Design review of a minibinder against an ArsR-type helix-turn-helix protein

The starting design was a helical minibinder of 80 residues that laid its first two helices against an HTH arsR-type domain-containing protein from Alphaproteobacteria. All structures and effects on binding were computed rather than measured.

Target sequence: MKLEQAAKQLEALGNPTRLKLYRILVRAGEAGKPVGTLQENLGIAASTLSHHLHRLILTGLVSQERQATTLICRANYPIMRDLVGFLADECCADAASNPAAGEAAA

Starting design: NNMTRAELLAELDRLAERLFDLLAERYLDRGNGDEWYRRSDAVADIVESMMASGTPAEVRAEVERFERAVRRLERLNAAQ

Predicted starting complex, target first:
Amino acid sequence: MKLEQAAKQLEALGNPTRLKLYRILVRAGEAGKPVGTLQENLGIAASTLSHHLHRLILTGLVSQERQATTLICRANYPIMRDLVGFLADECCADAASNPAAGEAAA
Amino acid sequence: NNMTRAELLAELDRLAERLFDLLAERYLDRGNGDEWYRRSDAVADIVESMMASGTPAEVRAEVERFERAVRRLERLNAAQ
């Protein structure tokens, strides 16, 4: 995952309403949730829900599928894991490569 | 002044939907995604604020502001 991609995903998640929306979808699992249910759970206007979903879809964090007259929204779990992994990758690597600096604290 | 708060919010929602489309045409479709993000989130923030706690007078003022913004963007997009 590239730095710019991670930055765009984090920017999309940096809105409280959009973060709450995303966490609802993460909890839903592979089944996802209908758009109408998301609107009821969030208590927001239809236009703003559509906007928030669009922003998450453009980053790849969310996908949307039409099933007959219903739109189903899902979190993209591989992309979520890649983002979390990007943030955690090489944790403490500089400390490990300089053990003399860490010995006094240990 | 005779529209209910609910009627004013429904109108604001309709105008916001139109604004999101016009902003995408003006900015996102022309490769200016950063400006599209900023302007679109600003629209969403206003609608959410009005829905949460806007008085009827405050919602009406935003409806009028959104109406002017829609007309301006329609002219700008048509001129290109």

On binder helix 1, Asp13, Glu17 and Phe20 gathered around target Ser47. Helix 2 ran from Trp36 and Tyr37, both against target Arg55, to Met51, against target Ile44 and Ala45. Between them, binder Asp41 formed salt bridges with target Arg18 and Arg55 and a hydrogen bond with target His51. This design was the initial reference, the running best on which each variant was built and judged.

Glu17Ala shortened a helix 1 side chain that rested on target Ser47. The variant was predicted to bind better and became the reference. Alanine only grazed the serine, so the benefit may have come from removing a charge that had no partner at the interface.

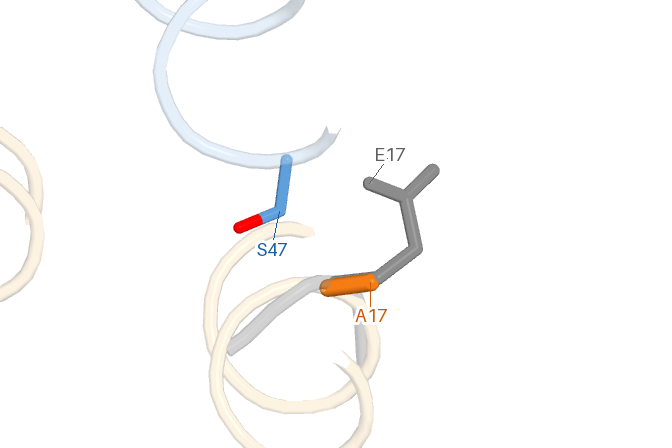
Glu17Ala beside target Ser47, with the old side chain gray, the new one orange and the target residue blue. These views use one predicted model apiece and draw its polar contacts as dashes; the discussion ignores those that don't recur across predictions.

Tyr37Arg+Glu48Pro replaced a ring lying on target Arg55 and a glutamate hydrogen-bonded to target Thr17 and His52. Predicted affinity fell far below the reference. No reliable pose emerged, but arginine could repel target Arg55, and proline could distort helix 2.

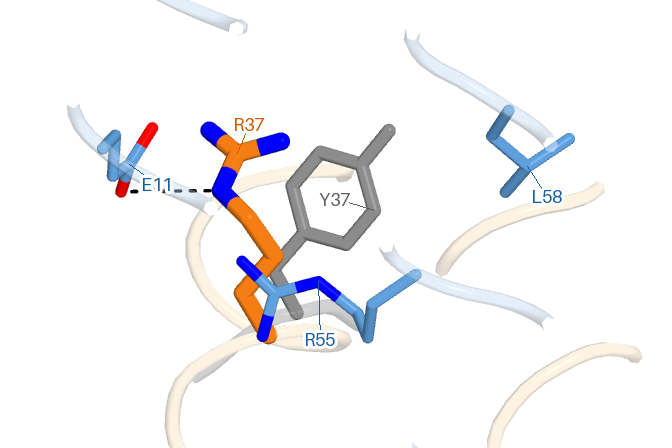
Tyr37Arg with target Glu11, Arg55 and Leu58.

Trp36Lys+Tyr37Phe changed the tryptophan covering target His54, Arg55 and Leu58, and the tyrosine on target Arg55. The modelled complex was more stable, and both edits were carried forward. Lys36 only brushed target His51 and His54, while Phe37 lay against target Arg55 and Leu58, a plausible setting for a nonpolar ring. Elsewhere, binder Glu48 reached target Ile44, and binder Asp34 came near the like-charged target Glu11.

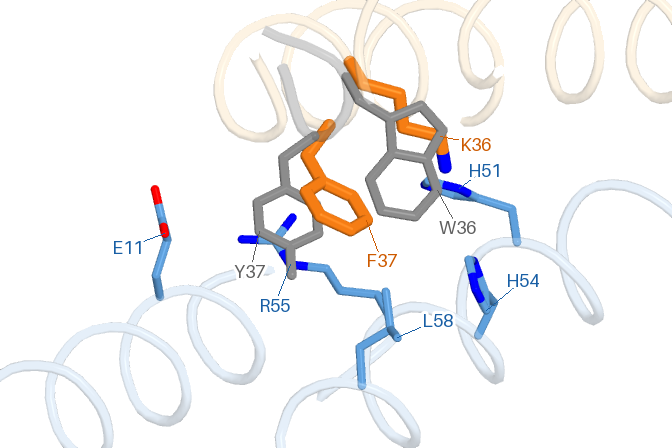
Trp36Lys+Tyr37Phe with target Glu11, His51, His54, Arg55 and Leu58.

Phe20Leu+Ala44Tyr altered the ring on target Ser47 and His51 and the alanine on target Thr48. The binder's predicted hold was far weaker, and it could not be placed with confidence. Tyrosine may have been too bulky where a methyl group had fitted, though losing the ring at position 20 could also have mattered.

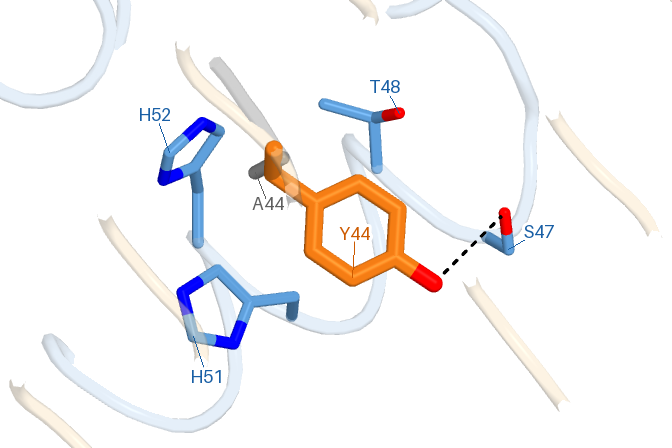
Ala44Tyr with target Ser47, Thr48, His51 and His52.

Lys36Trp put tryptophan back where lysine skimmed target His51 and His54. The computed verdict was a loss, even though the indole again covered target His54, Arg55 and Leu58. Lysine was therefore preferred beside binder Phe37, for a reason the contacts did not reveal.

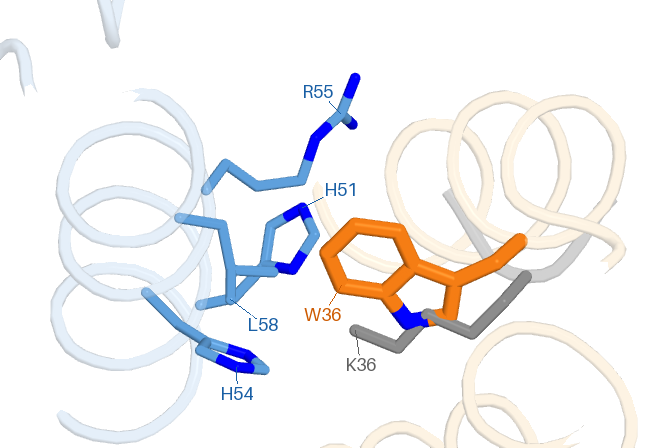
Lys36Trp with target His51, His54, Arg55 and Leu58.

Phe37Arg exchanged the ring on target Arg55 and Leu58 for a positive side chain. With it in place, the binder was expected to bind far worse. The pose was uncertain, but the likely costs were lost nonpolar packing and a like charge beside target Arg55.

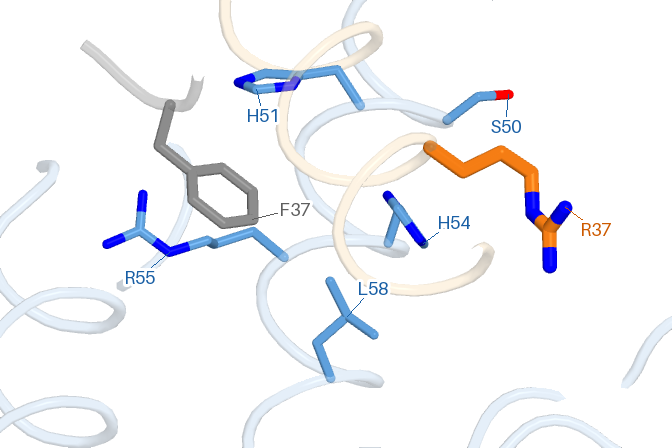
Phe37Arg, laid onto the earlier design's pose, with target His51, His54, Arg55 and Leu58.

Ala16Val+Phe20Tyr enlarged an alanine that grazed target Ser47 and added a hydroxyl to the ring on target Ser47 and His51. The design was predicted to bind far worse and was dropped. Val16 met the serine, Tyr20 kept both partners, and binder Phe37 gained a backbone hydrogen bond to target Arg55. However, binder Asp13 lost its contact with target Ala45 and its backbone hydrogen bond to target Ser47, suggesting that added bulk had shifted helix 1.

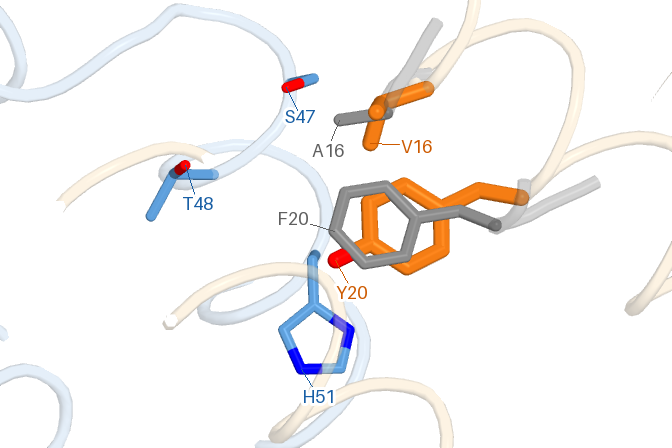
Ala16Val+Phe20Tyr with target Ser47, Thr48 and His51.

Asp13Arg+Glu48Leu replaced two acids, the first hydrogen-bonded to target Ser47 and the second to target Thr17 and His52. Computed affinity dropped steeply, and no dependable pose remained. Arginine cannot accept hydrogen bonds as aspartate does, a possible cause that could not be separated from the leucine's effect.

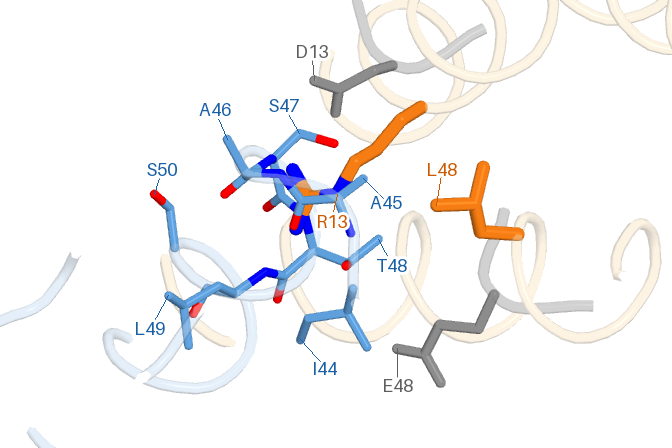
Asp13Arg+Glu48Leu, laid onto the earlier design's pose, with target Ile44 through Ser50.

Phe20His+Glu48Gln put a polar ring at the position facing target Ser47 and His51, and neutralized the glutamate touching target Thr17, Ile44 and His52. The complex was predicted to be more stable, and this design became the reference. His20 kept the ring's partners, while Gln48 made no lasting contact. Binder Leu28 now reached target Leu58 and binder Phe37 reached target His51, although Asp13 lost its backbone hydrogen bond to target Ser47. The binder may have settled more closely against the target's His51 to Leu58 surface.

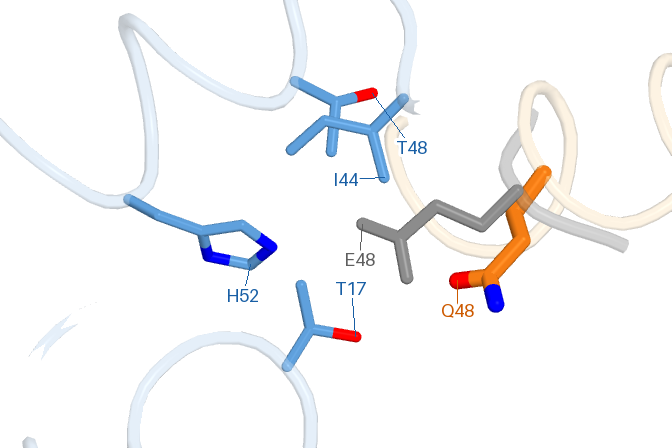
Glu48Gln with target Thr17, Ile44, Thr48 and His52.

His20Phe reverted only the ring on target Ser47 and His51. The modelled hold was far weaker. Phenylalanine touched the same residues, but binder Leu28 left target Leu58 and binder Phe37 left target His51. Histidine thus mattered with Gln48 present, perhaps because its smaller, polar ring allowed a closer fit.

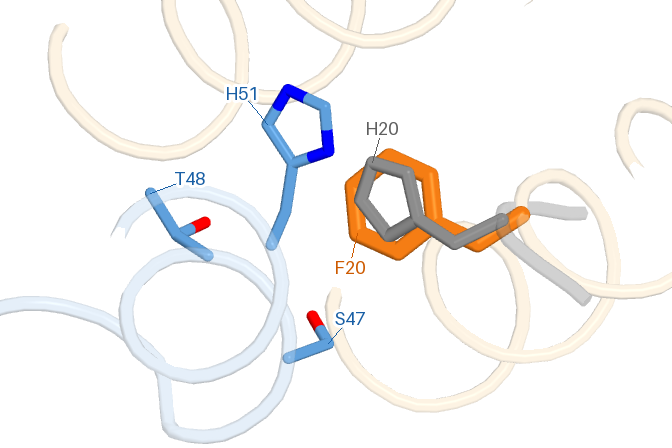
His20Phe with target Ser47, Thr48 and His51.

Ala16Tyr+Phe37Gly enlarged the alanine at the edge of target Ser47 and removed the ring spanning target His51, His54, Arg55 and Leu58. The prediction was a heavy loss, with no trustworthy pose. Glycine would give up that packing and could loosen helix 2, while tyrosine could crowd the serine.

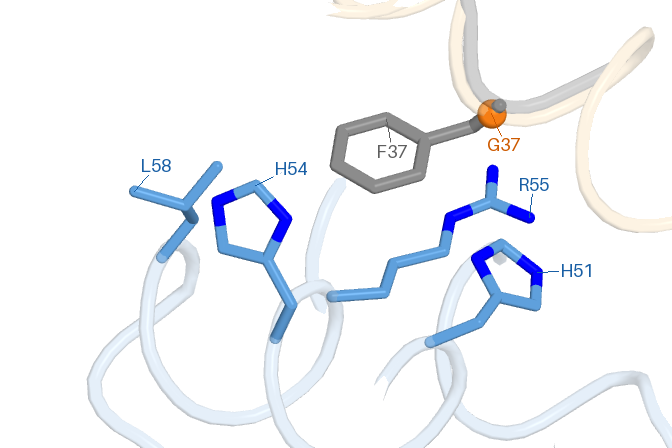
Phe37Gly, laid onto the earlier design's pose, with target His51, His54, Arg55 and Leu58.

Phe37Tyr+Ala57Glu added a hydroxyl to that same ring and changed a helix 3 residue with no regular target contact. This design was expected to bind worse. Tyr37 kept the packing and added a hydrogen bond to target His54, while Glu57 stayed out of contact. Stripping water from the hydroxyl may have cost more than the bond returned, but an effect of Glu57 could not be excluded.

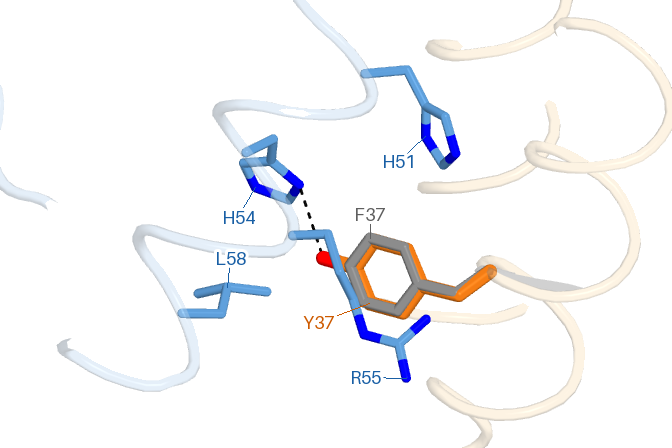
Phe37Tyr with target His51, His54, Arg55 and Leu58.

Asp13Gly+Phe37Leu changed the aspartate bonded to target Ser47 and the ring on target His51, His54, Arg55 and Leu58. The variant was predicted to bind far worse and was set aside. Its placement was unresolved, but glycine has no side chain to bond with, and leucine probably covered the patch less fully.

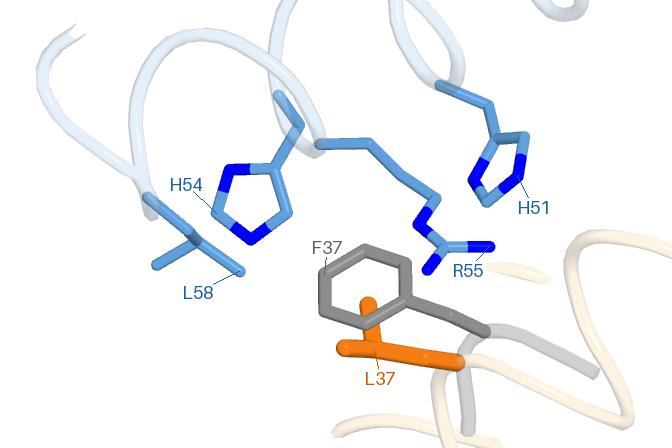
Phe37Leu with target His51, His54, Arg55 and Leu58.

Asp13Ala removed only the carboxylate that hydrogen-bonded to the side chain and backbone of target Ser47. Predicted affinity decreased sharply. Alanine scarcely reached the serine, binder Leu28 and Met51 lost target Leu58 and Ala45 respectively, and a new hydrogen bond from binder Gln48 to target Thr17 did not compensate. The aspartate appeared to hold the wider interface in register.

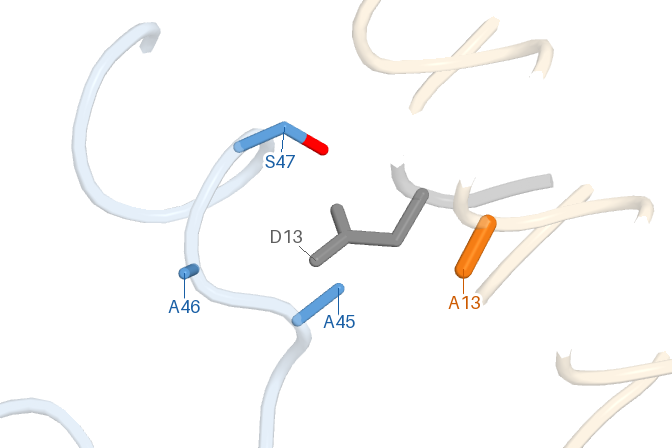
Asp13Ala with target Ala45, Ala46 and Ser47.

Ala17Glu+Leu28Asp put acids in place of the alanine grazing target Ser47 and the leucine on target Leu58. The modelled complex was far less stable. Glu17 rested on the serine, Asp28 had no steady partner, and binder Phe37 lost target His51. Glutamate had already fared worse than alanine at position 17, and breaking the leucine pair plausibly added to the cost.

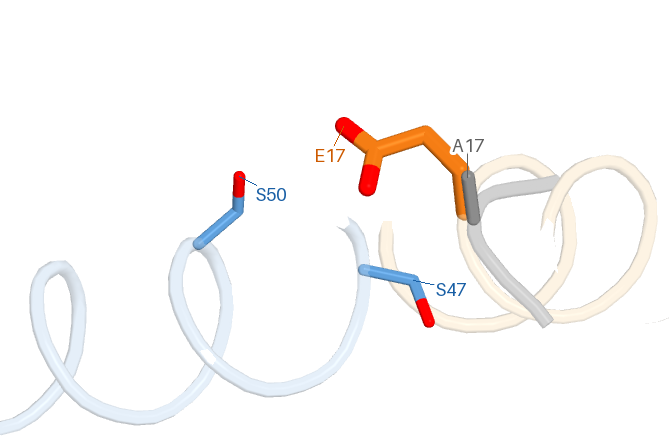
Ala17Glu with target Ser47 and Ser50.

Ala17Lys+Leu28Asn gave the same two positions, facing target Ser47 and Leu58, a positive charge and a neutral amide. The predicted hold was much weaker. Lys17 lay on the serine and binder Gln48 bonded to target Thr17, but Asn28 made no lasting contact and binder Ala44 left target Thr48. A polar residue at position 28 was again a suspect, though never tested alone.

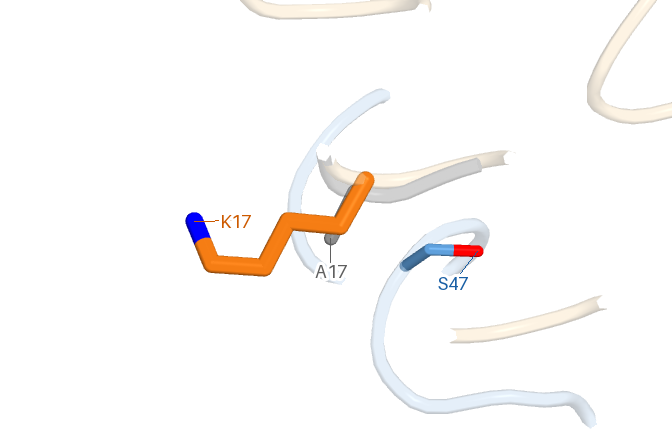
Ala17Lys with target Ser47.

Ala17Leu+Asp34Glu lengthened the alanine beside target Ser47 and the acid near target Glu11. The computed verdict was neutral, and the reference stayed. Leu17 packed against the serine, while Glu34 remained close to the like charge. Position 17 seemed to have room for a larger uncharged residue, unless the edits offset each other.

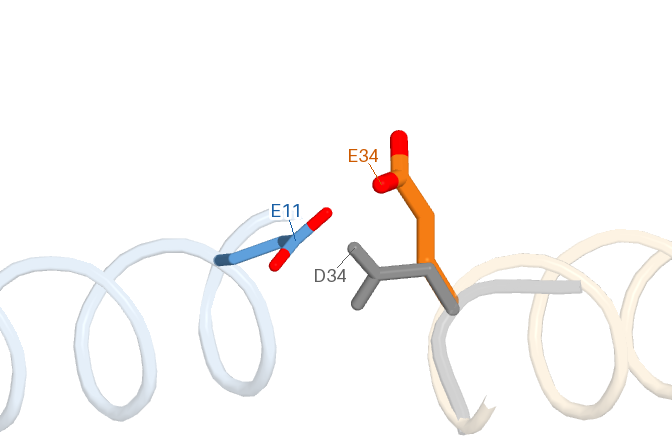
Asp34Glu with target Glu11.

Lys36Thr+Met51Val replaced the lysine skimming target His51 and His54 and the methionine on target Ile44 and Ala45. With these edits, the binder was expected to bind far worse. Thr36 fell out of contact, Val51 only brushed target Ala45, and binder Leu28 and Phe37 lost target Leu58 and His51 respectively. Both new residues are shorter and beta-branched, so reach and helix stability may both have suffered.

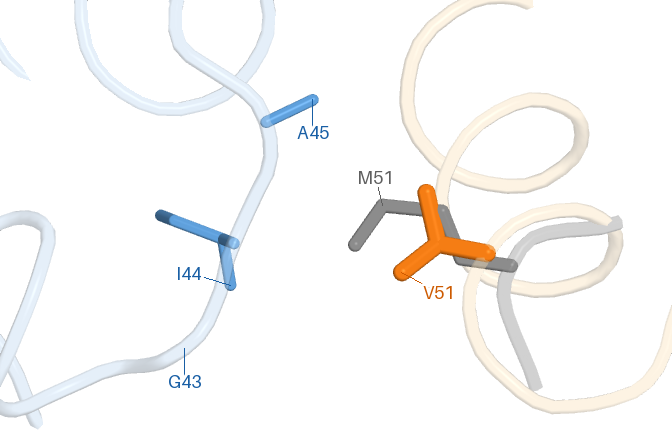
Met51Val with target Gly43, Ile44 and Ala45.

The best design overall carried Glu17Ala+Phe20His+Trp36Lys+Tyr37Phe+Glu48Gln. It was predicted to bind far better than the start, with a confidently modelled interface.

Final design: NNMTRAELLAELDRLAARLHDLLAERYLDRGNGDEKFRRSDAVADIVQSMMASGTPAEVRAEVERFERAVRRLERLNAAQ

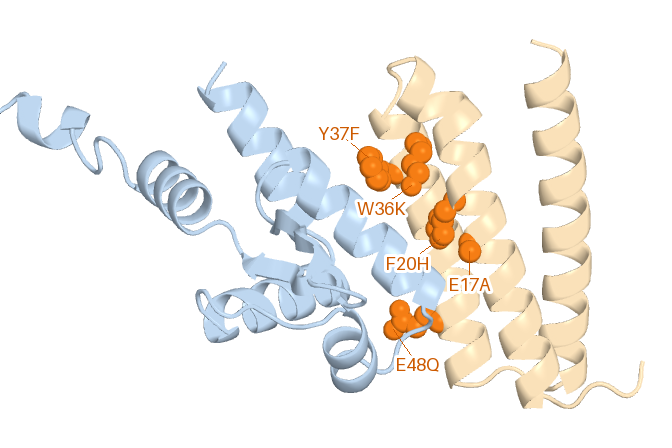
The final complex, with the target pale blue, the binder pale orange and side chains that differ from the start as orange spheres.

The predictions favored a binder with aspartate at position 13 to hydrogen-bond to target Ser47, histidine at 20 against target Ser47 and His51, and phenylalanine at 37 across target His51, His54, Arg55 and Leu58. Single edits supported each of these, as well as lysine over tryptophan at 36. Paired edits suggested, less firmly, a nonpolar Leu28 for target Leu58, a small Ala44 for target Thr48, and a long Met51 for target Ile44 and Ala45. Binder Asp41 kept its salt bridges to target Arg18 and Arg55, and binder Ser40 lay on target His51, but neither was varied.

The predictions also favored keeping binder position 16 small and 17 uncharged, while the best design needed no steady contact from 48. They went against arginine at 37, and against designs with a polar residue at 28 or with glycine or proline in the contacting helices. Extra contact was not enough in itself, since tryptophan at 36 and tyrosine at 37 both added interactions in designs predicted to bind worse.